Side-chain changes in a minibinder against a TfoX N-terminal domain-containing protein

A surface with exposed nonpolar side chains next to acidic ones poses two chemical problems: a binder has to cover the greasy part, and it has to approach the carboxylates without taking away their water and leaving them unpartnered. The target here, a TfoX N-terminal domain-containing protein from Bacillota, presented such a site, built mostly from helices. All structures and binding effects described below were computed by prediction, and none was measured in a laboratory.

Target sequence: MFSSKKEIDYKRLKKDLINEYGAQMVSFSGVFGFLDMCKVEDASNEQLLELAKKEHFNLKKYMK

Starting minibinder, 92 residues: SREKVKRLYNIFMDVRRKYKKDPKFKQFLHDLETNPKIRNAFHKLILIMVDILKGEEPEDVLVKRFFDVLNNAPFSDYAKGVIIELLKKVLQ

This is the structural model for those sequences.
């Protein structure tokens, strides 16, 4: 079926994670949002998936 | 508002990319994670930079408020230099 678990649009996932952490940074999570943005900037695709799970993102949204 | 967050993101990440290998910058990030006084002060500075980007208050008032927060918090001289660079980019 998904022979490639790499069908995820990581570029769009990264962009959406950056937007989520930016919103957190300027509202209630403060500097922890900034620190998580730093992690997203250099994240591997596997690390992006881990962050997406932590933030309760629906990964099916990013499937091609 | 999303456009302002994007601009702030780009500014922060440009500065991060410049300094990320410097042990002093790594220490600054560690201090943000572990020291609530530094973290709270930096959060206030982020909010002031957002207010500058919104353009709804006089810039000179906001810059004065920024330096009041910066100078009354326990940032190292190195951290202050990084933070001032962030402000300069926001004011461009």
């Amino acid at each position: 079926m998904f022979s490639s678990k790499k069908e995820i649009d990581y570029k769009r996932l990264k962009k959406d994670l950056i937007n989520e952490y930016g919103a957190q940074m300027v509202s209630f999570s403060g500097v922890f949002g900034f620190l998580d943005m730093c992690k997203v900037e250099d994240a591997s695709n596997e690390q992006l998936l881990e962050l997406a799970k932590k933030e309760h993102f629906n990964l099916k949204k990013y499937m091609k | 508002s999303r456009e302002k967050v994007k601009r702030l993101y780009n500014i922060f990440m440009d500065v991060r990319r410049k300094y990320k290998k410097d042990p002093k910058f790594k220490q600054f990030l560690h201090d943000l994670e572990t020291n609530p006084k530094i973290r709270n002060a930096f959060h206030k500075l982020i909010l002031i930079m957002v207010d500058i980007l919104k353009g709804e208050e006089p810039e000179d008032v906001l810059v004065k408020r920024f330096f009041d927060v910066l100078n009354n918090a326990p940032f190292s001289d190195y951290a202050k230099g990084v933070i001032i660079e962030l402000l300069k980019k926001v004011l461009q």

In the starting model, the binder's first helix ran from target Val26 and Met25, past Phe34, to the acidic pair Glu41 and Asp42. Its second helix lay against target Val31, Phe34 and Leu35, and its third covered residues from Met25 to Phe34. Each mutant was made from the best design so far and compared with it.

A first look at K20E suggested a loss of predicted binding. Binder Lys20, in the first helix, had formed a salt bridge with target Asp42, and with glutamate there the complex could not be modelled reliably. The change put a negative charge where a positive one had faced an acid, so repulsion was a plausible cause.

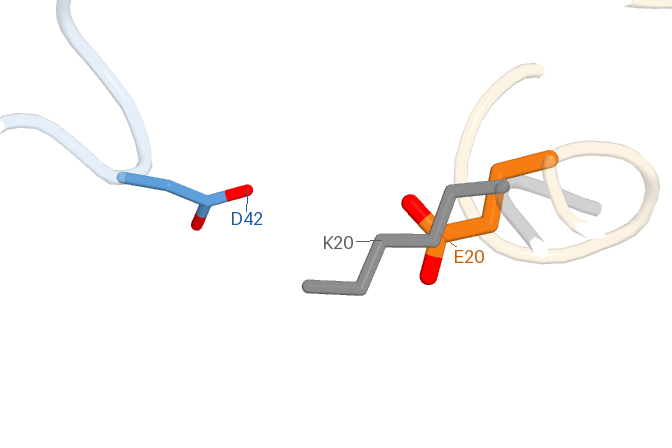
The K20E change near target Asp42, with the old side chain in gray, the new one in orange and target residues in blue. Dashes in these pictures mark polar contacts in a single prediction; a bond that most other predictions lack is treated as absent in the text.

It seemed that L8G left the predicted affinity lower. Binder Leu8, in the first helix, had rested against target Met25, whereas the mutant had no dependable placement on the target. Glycine offers no side chain to cover a methionine and also tends to loosen a helix, and either effect could have contributed.

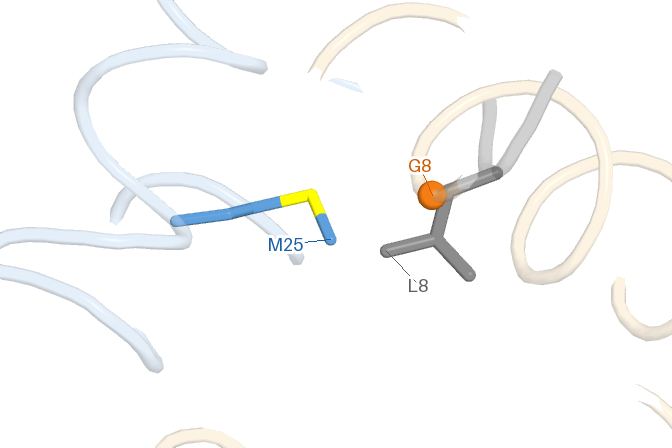
The L8G change beside target Met25.

When K20T was made, recognition of the target was predicted to deteriorate. Threonine could not supply the charge that binder Lys20 had paired with target Asp42, and the binding arrangement became uncertain. Since a neutral replacement had now fared worse as well as an acidic one, the lysine's reach and positive charge probably mattered in themselves.

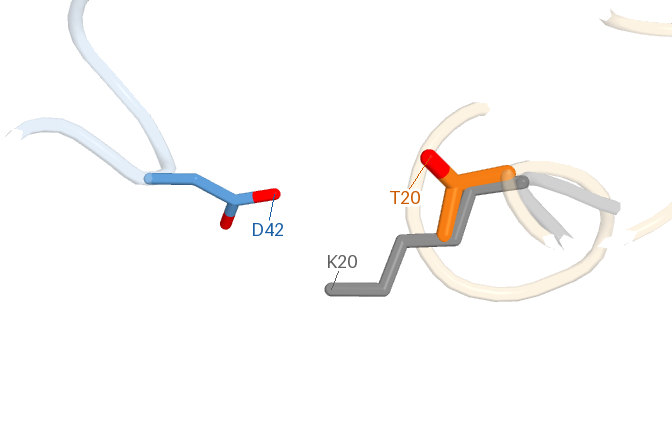
The K20T change near target Asp42, with the mutant laid onto the earlier design's pose.

Following Y9F, the target was expected to be bound about as well as by the best design so far. Binder Tyr9, in the first helix, had touched target Ile18 and Met37 and hydrogen-bonded to Glu41. Phenylalanine lay instead against target Gly22, Ala23 and Met25. Either the hydrogen bond was worth little or the new contacts made up for it, and the change was not kept.

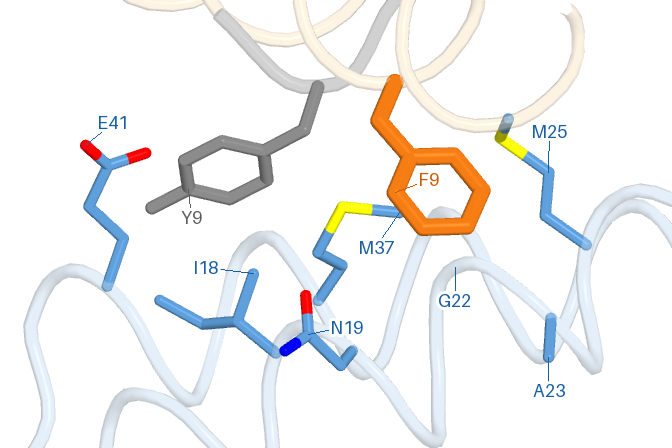
The Y9F change among target Ile18, Gly22, Ala23, Met25, Met37 and Glu41.

With L8I, the computed affinity stayed about where it was. Isoleucine met target Met25 as binder Leu8 had done. Taken with the glycine mutant, this suggested that the position needed some nonpolar bulk but was indifferent to where the side chain branched. Leucine was retained.

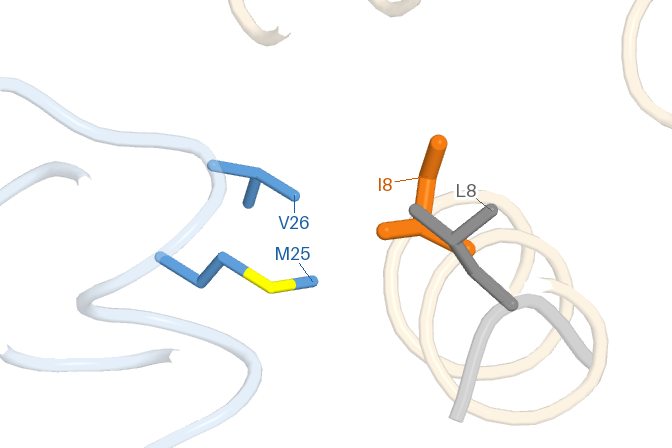
The L8I change beside target Met25 and Val26.

The L29Y mutant underperformed the best design so far in predicted binding. Binder Leu29, in the second helix, had nestled against target Phe34 and Leu35, and no trustworthy complex emerged with tyrosine. A larger, rigid ring ending in a hydroxyl may have been a poor match for this nonpolar spot.

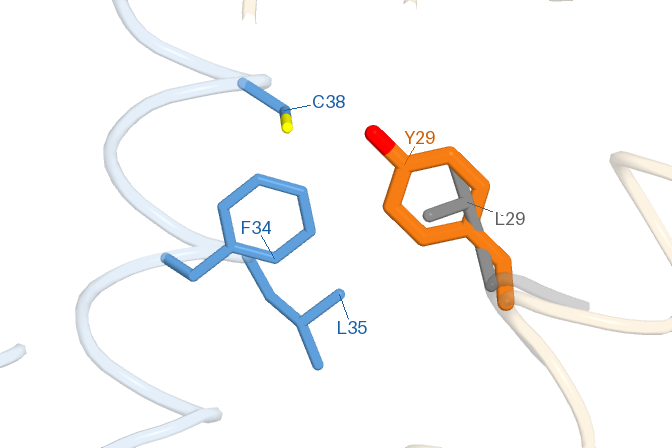
The L29Y change with target Phe34, Leu35 and Cys38.

On a quick assessment, F12Y appeared to hurt modelled binding. Binder Phe12, in the first helix, had spanned target Met25 and Phe34, but the mutant could not be positioned with confidence. The only addition was a hydroxyl, which suggested that this nonpolar setting lacked either the room or a hydrogen-bond partner for it.

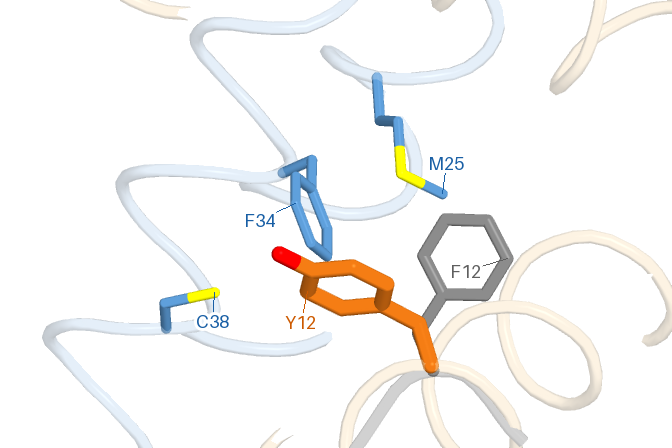
The F12Y change near target Met25, Phe34 and Cys38, with the mutant laid onto the earlier design's pose.

The L29D change seemed to leave the computed affinity lower. The contacts of binder Leu29 with target Phe34 and Leu35 gave way to a model too uncertain to interpret. Burying a carboxylate against hydrocarbon is costly, and together the aspartate and tyrosine mutants pointed to a preference for a medium-sized nonpolar side chain.

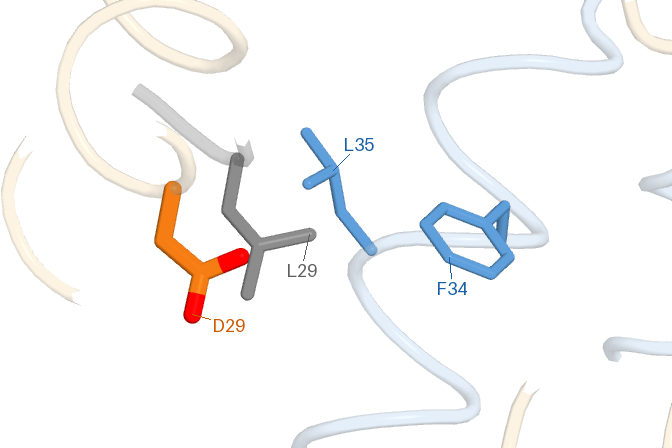
The L29D change beside target Phe34 and Leu35.

Once Y9M was made, recognition of the target was predicted to improve. Binder Met9 kept the tyrosine's contacts with target Ile18 and Met37, added Asn19 and Gly22, and gave up the hydrogen bond to Glu41. A slimmer side chain probably settled against this part of the target helix more easily than either aromatic ring had. This mutant became the best design so far.

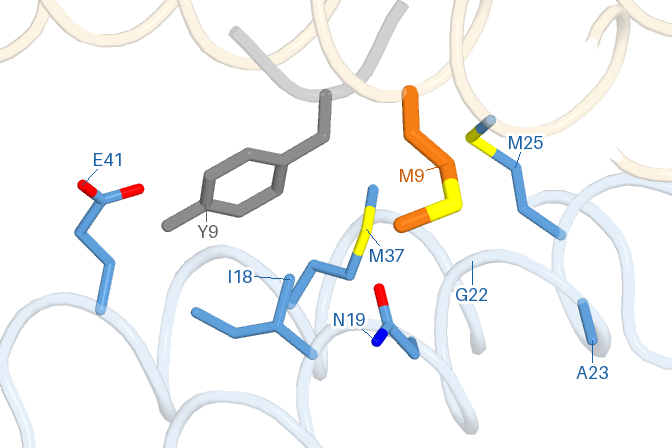
The Y9M change among target Ile18, Asn19, Gly22, Met37 and Glu41.

Following R16Y, the target was expected to be bound far better than by the best design so far. Binder Arg16, in the first helix, had formed salt bridges with target Glu41 and Asp42, leaned on Cys38 and Glu41, and hydrogen-bonded to the Cys38 backbone. Tyrosine lay against all three residues and hydrogen-bonded to Asp42. Exposed salt bridges often yield little net energy, so a ring that covered the surface while still giving the acid a partner may have been the better trade. The change was carried forward alongside Met9.

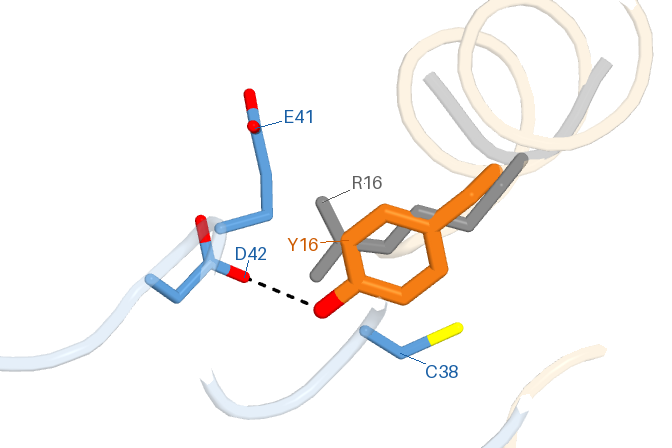
The R16Y change with target Cys38, Glu41 and Asp42.

With E33L, the predicted affinity remained essentially level. Binder Glu33, in the second helix, had touched target Leu35, and leucine did the same. The glutamate's methylene groups may already have supplied what this contact needed, and the change was set aside.

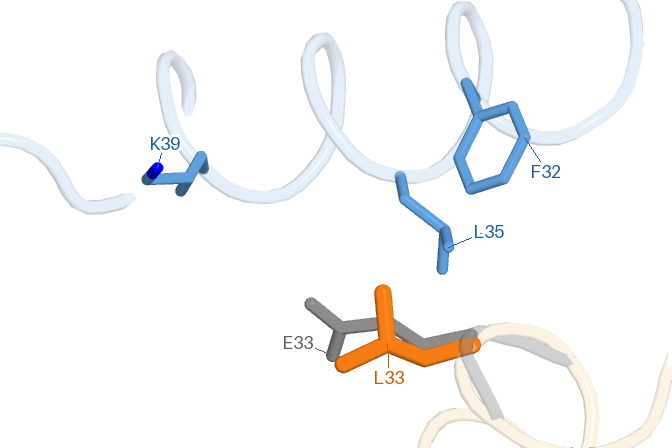
The E33L change near target Phe32, Leu35 and Lys39.

The E33Y mutant paralleled the best design so far in modelled binding. Tyrosine kept the contact with target Leu35 and also reached Phe32. The extra aromatic contact brought no evident benefit, perhaps because it lay toward the rim of the interface, and binder Glu33 stayed.

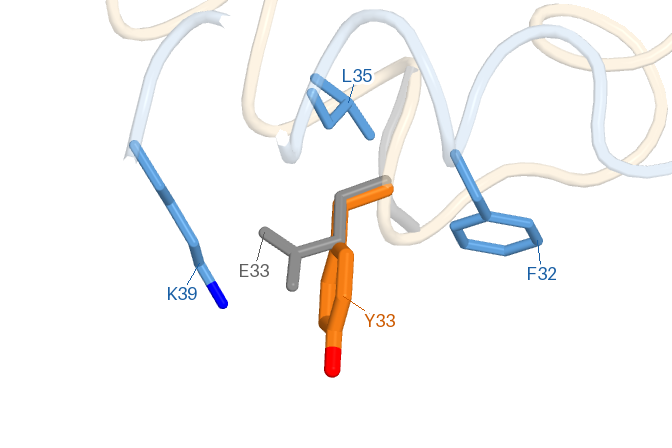
The E33Y change near target Phe32, Leu35 and Lys39.

A quick look at M9T indicated that it helped predicted binding. Binder Thr9 held on to target Ile18, Gly22 and Met37 but no longer reached Asn19, and elsewhere binder Leu32 lost its contact with target Leu35. These losses did not explain the gain. One reading of the whole series at this position was that a compact side chain let the two helices sit together more comfortably. Thr9 joined Tyr16 in the best design so far.

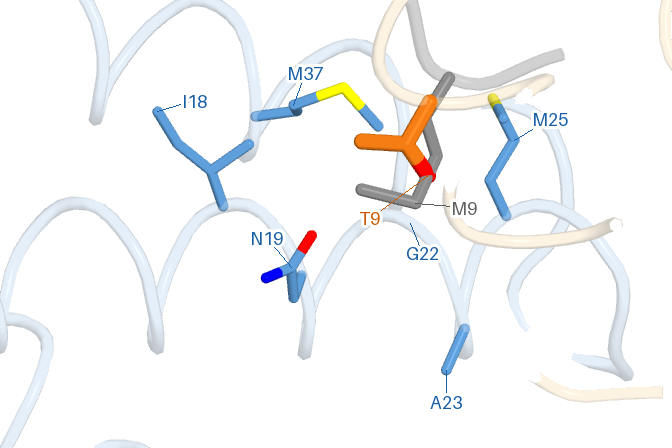
The M9T change among target Ile18, Asn19, Gly22 and Met37.

It appeared that K6L left the expected affinity where it was. Binder Lys6, in the first helix, had only grazed target Asn19. Leucine made fuller contact with it, and binder Val5 gained a contact with target Ala23. Placing hydrocarbon against a polar amide probably offered little, and the lysine was kept.

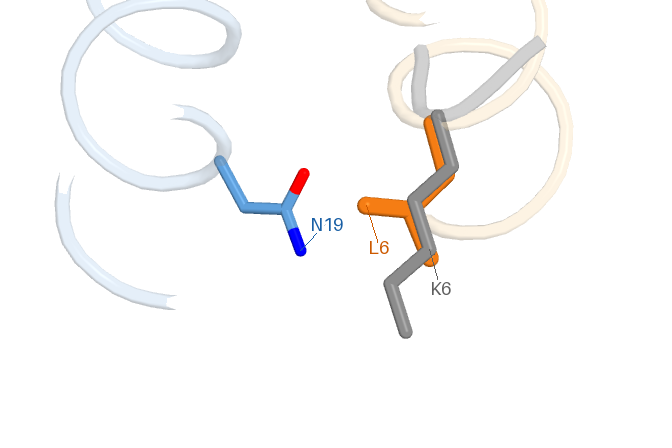
The K6L change beside target Asn19.

When E33T was made, recognition was predicted to continue much as before. Threonine touched target Leu35 as the glutamate had. Elsewhere, binder Val5 picked up target Ala23 and binder Ile46 picked up target Val26 and Gly30, while binder His43 lost a hydrogen bond to the backbone of target Ser27. These shifts had no clear net effect, and position 33 again looked tolerant. The change was not adopted.

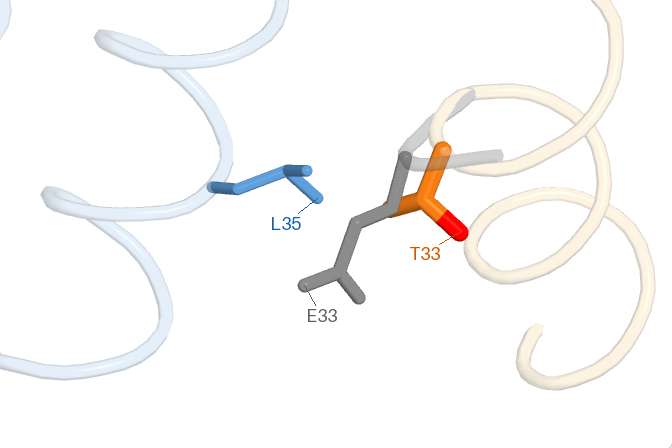
The E33T change beside target Leu35.

Following Y16K, the target was predicted to be bound far worse than by the best design so far. Lysine still lay against target Cys38 and Glu41, and it replaced the tyrosine's packing and hydrogen bond at Asp42 with a salt bridge. Binder Lys20, however, lost its own salt bridge to that aspartate. New contacts of binder Leu29 with target Cys38 and binder Leu32 with target Leu35 did not compensate. Both arginine and lysine had now ranked well below tyrosine, which suggested that the ring was worth more here than a charge, and the two lysines may also have competed for one acid. Tyr16 remained.

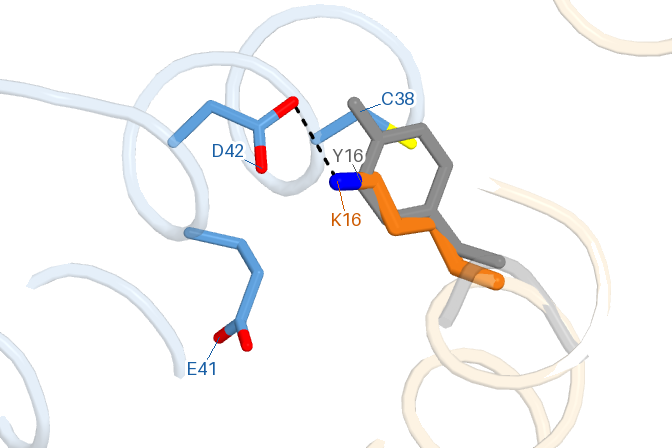
The Y16K change with target Cys38, Glu41 and Asp42.

With T34V, the modelled affinity held about steady. Neither binder Thr34, in the second helix, nor the valine replacing it made any lasting contact with the target. Exchanging a hydroxyl for a methyl away from the interface presumably gave the target little to respond to, and threonine stayed.

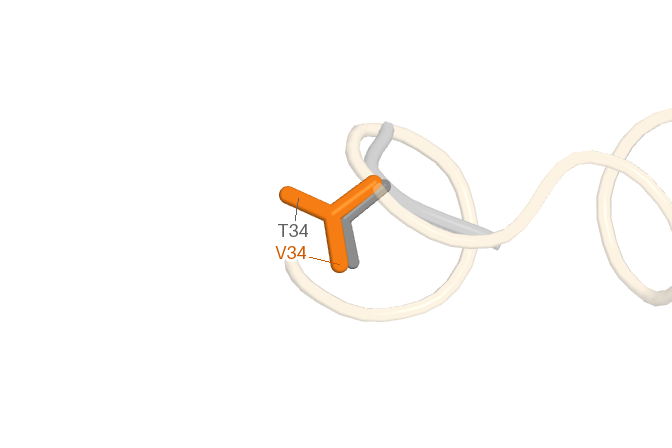
The T34V change, with no target residue close enough to be drawn.

The I46L mutant roughly matched the best design so far in computed binding. Binder Ile46, in the third helix, had rested on target Met25, and leucine reached Gly30 as well. Binder Val5 gained target Ala23, but binder Phe42 lost target Phe34 and binder His43 lost its hydrogen bond to the target Ser27 backbone. The gains and losses may have cancelled, and isoleucine was retained.

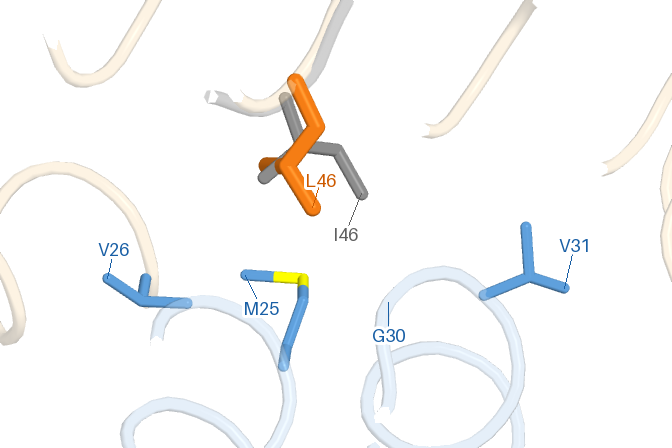
The I46L change among target Met25, Val26, Gly30 and Val31.

At a glance, L8I seemed neutral for predicted binding, this time in a binder carrying Thr9 and Tyr16. Where binder Leu8 had sat against target Met25, isoleucine only brushed Met25 and Val26, and binder Val5 gained a contact with target Ala23. The position apparently accepted either isomer in both backgrounds, and leucine was left in place.

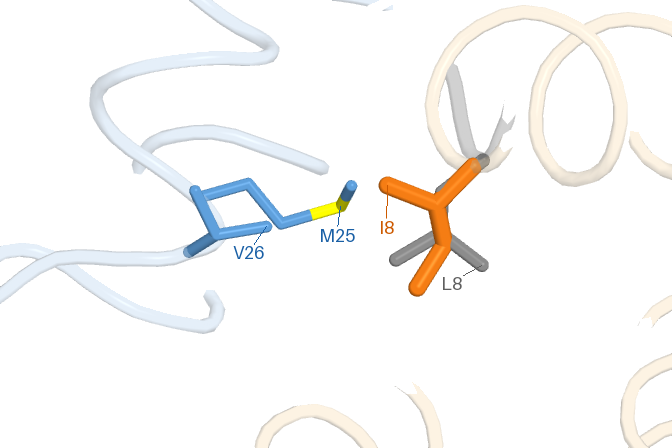
The L8I change near target Met25 and Val26.

The best design overall differed from the start by Y9T and R16Y. Its predicted binding ranked far above that of the starting design, and its interface was modelled with confidence.

Final sequence: SREKVKRLTNIFMDVYRKYKKDPKFKQFLHDLETNPKIRNAFHKLILIMVDILKGEEPEDVLVKRFFDVLNNAPFSDYAKGVIIELLKKVLQ

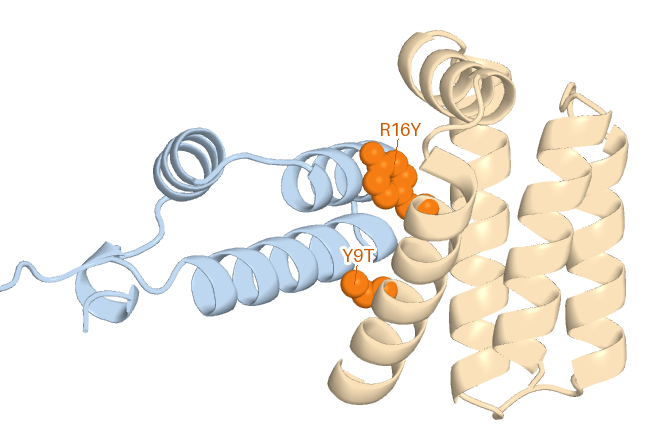
The whole final complex, with the target in pale blue, the binder in pale orange and the side chains that differ from the start as orange spheres.

For this target, the predictions favored a nonpolar center over target Met25, Phe34 and Leu35. That meant leucine or isoleucine at binder position 8, phenylalanine at 12 and leucine at 29. Next to it, facing target Ile18, Gly22 and Met37, position 9 did best with a compact side chain: threonine ranked above methionine, and methionine above the aromatic residues. At the acidic end, the predictions favored tyrosine at binder position 16, covering target Cys38 and Glu41 and hydrogen-bonding to Asp42, with lysine at 20 supplying the salt bridge to that same aspartate.

The choices predicted to weaken binding were glycine at binder position 8, an added hydroxyl at 12, tyrosine or aspartate at 29, glutamate or threonine at 20 and, most strongly, a flexible cation in place of the ring at 16, however inviting the nearby acids looked. Binder positions 6, 33, 34 and 46 accepted the replacements tried without a clear gain, even where contacts were added. Other contacts, including those of binder Arg17 with target Glu41 and of binder Leu32, Arg39 and Phe42 with target Val31, came from positions that were never varied, so their importance remained untested.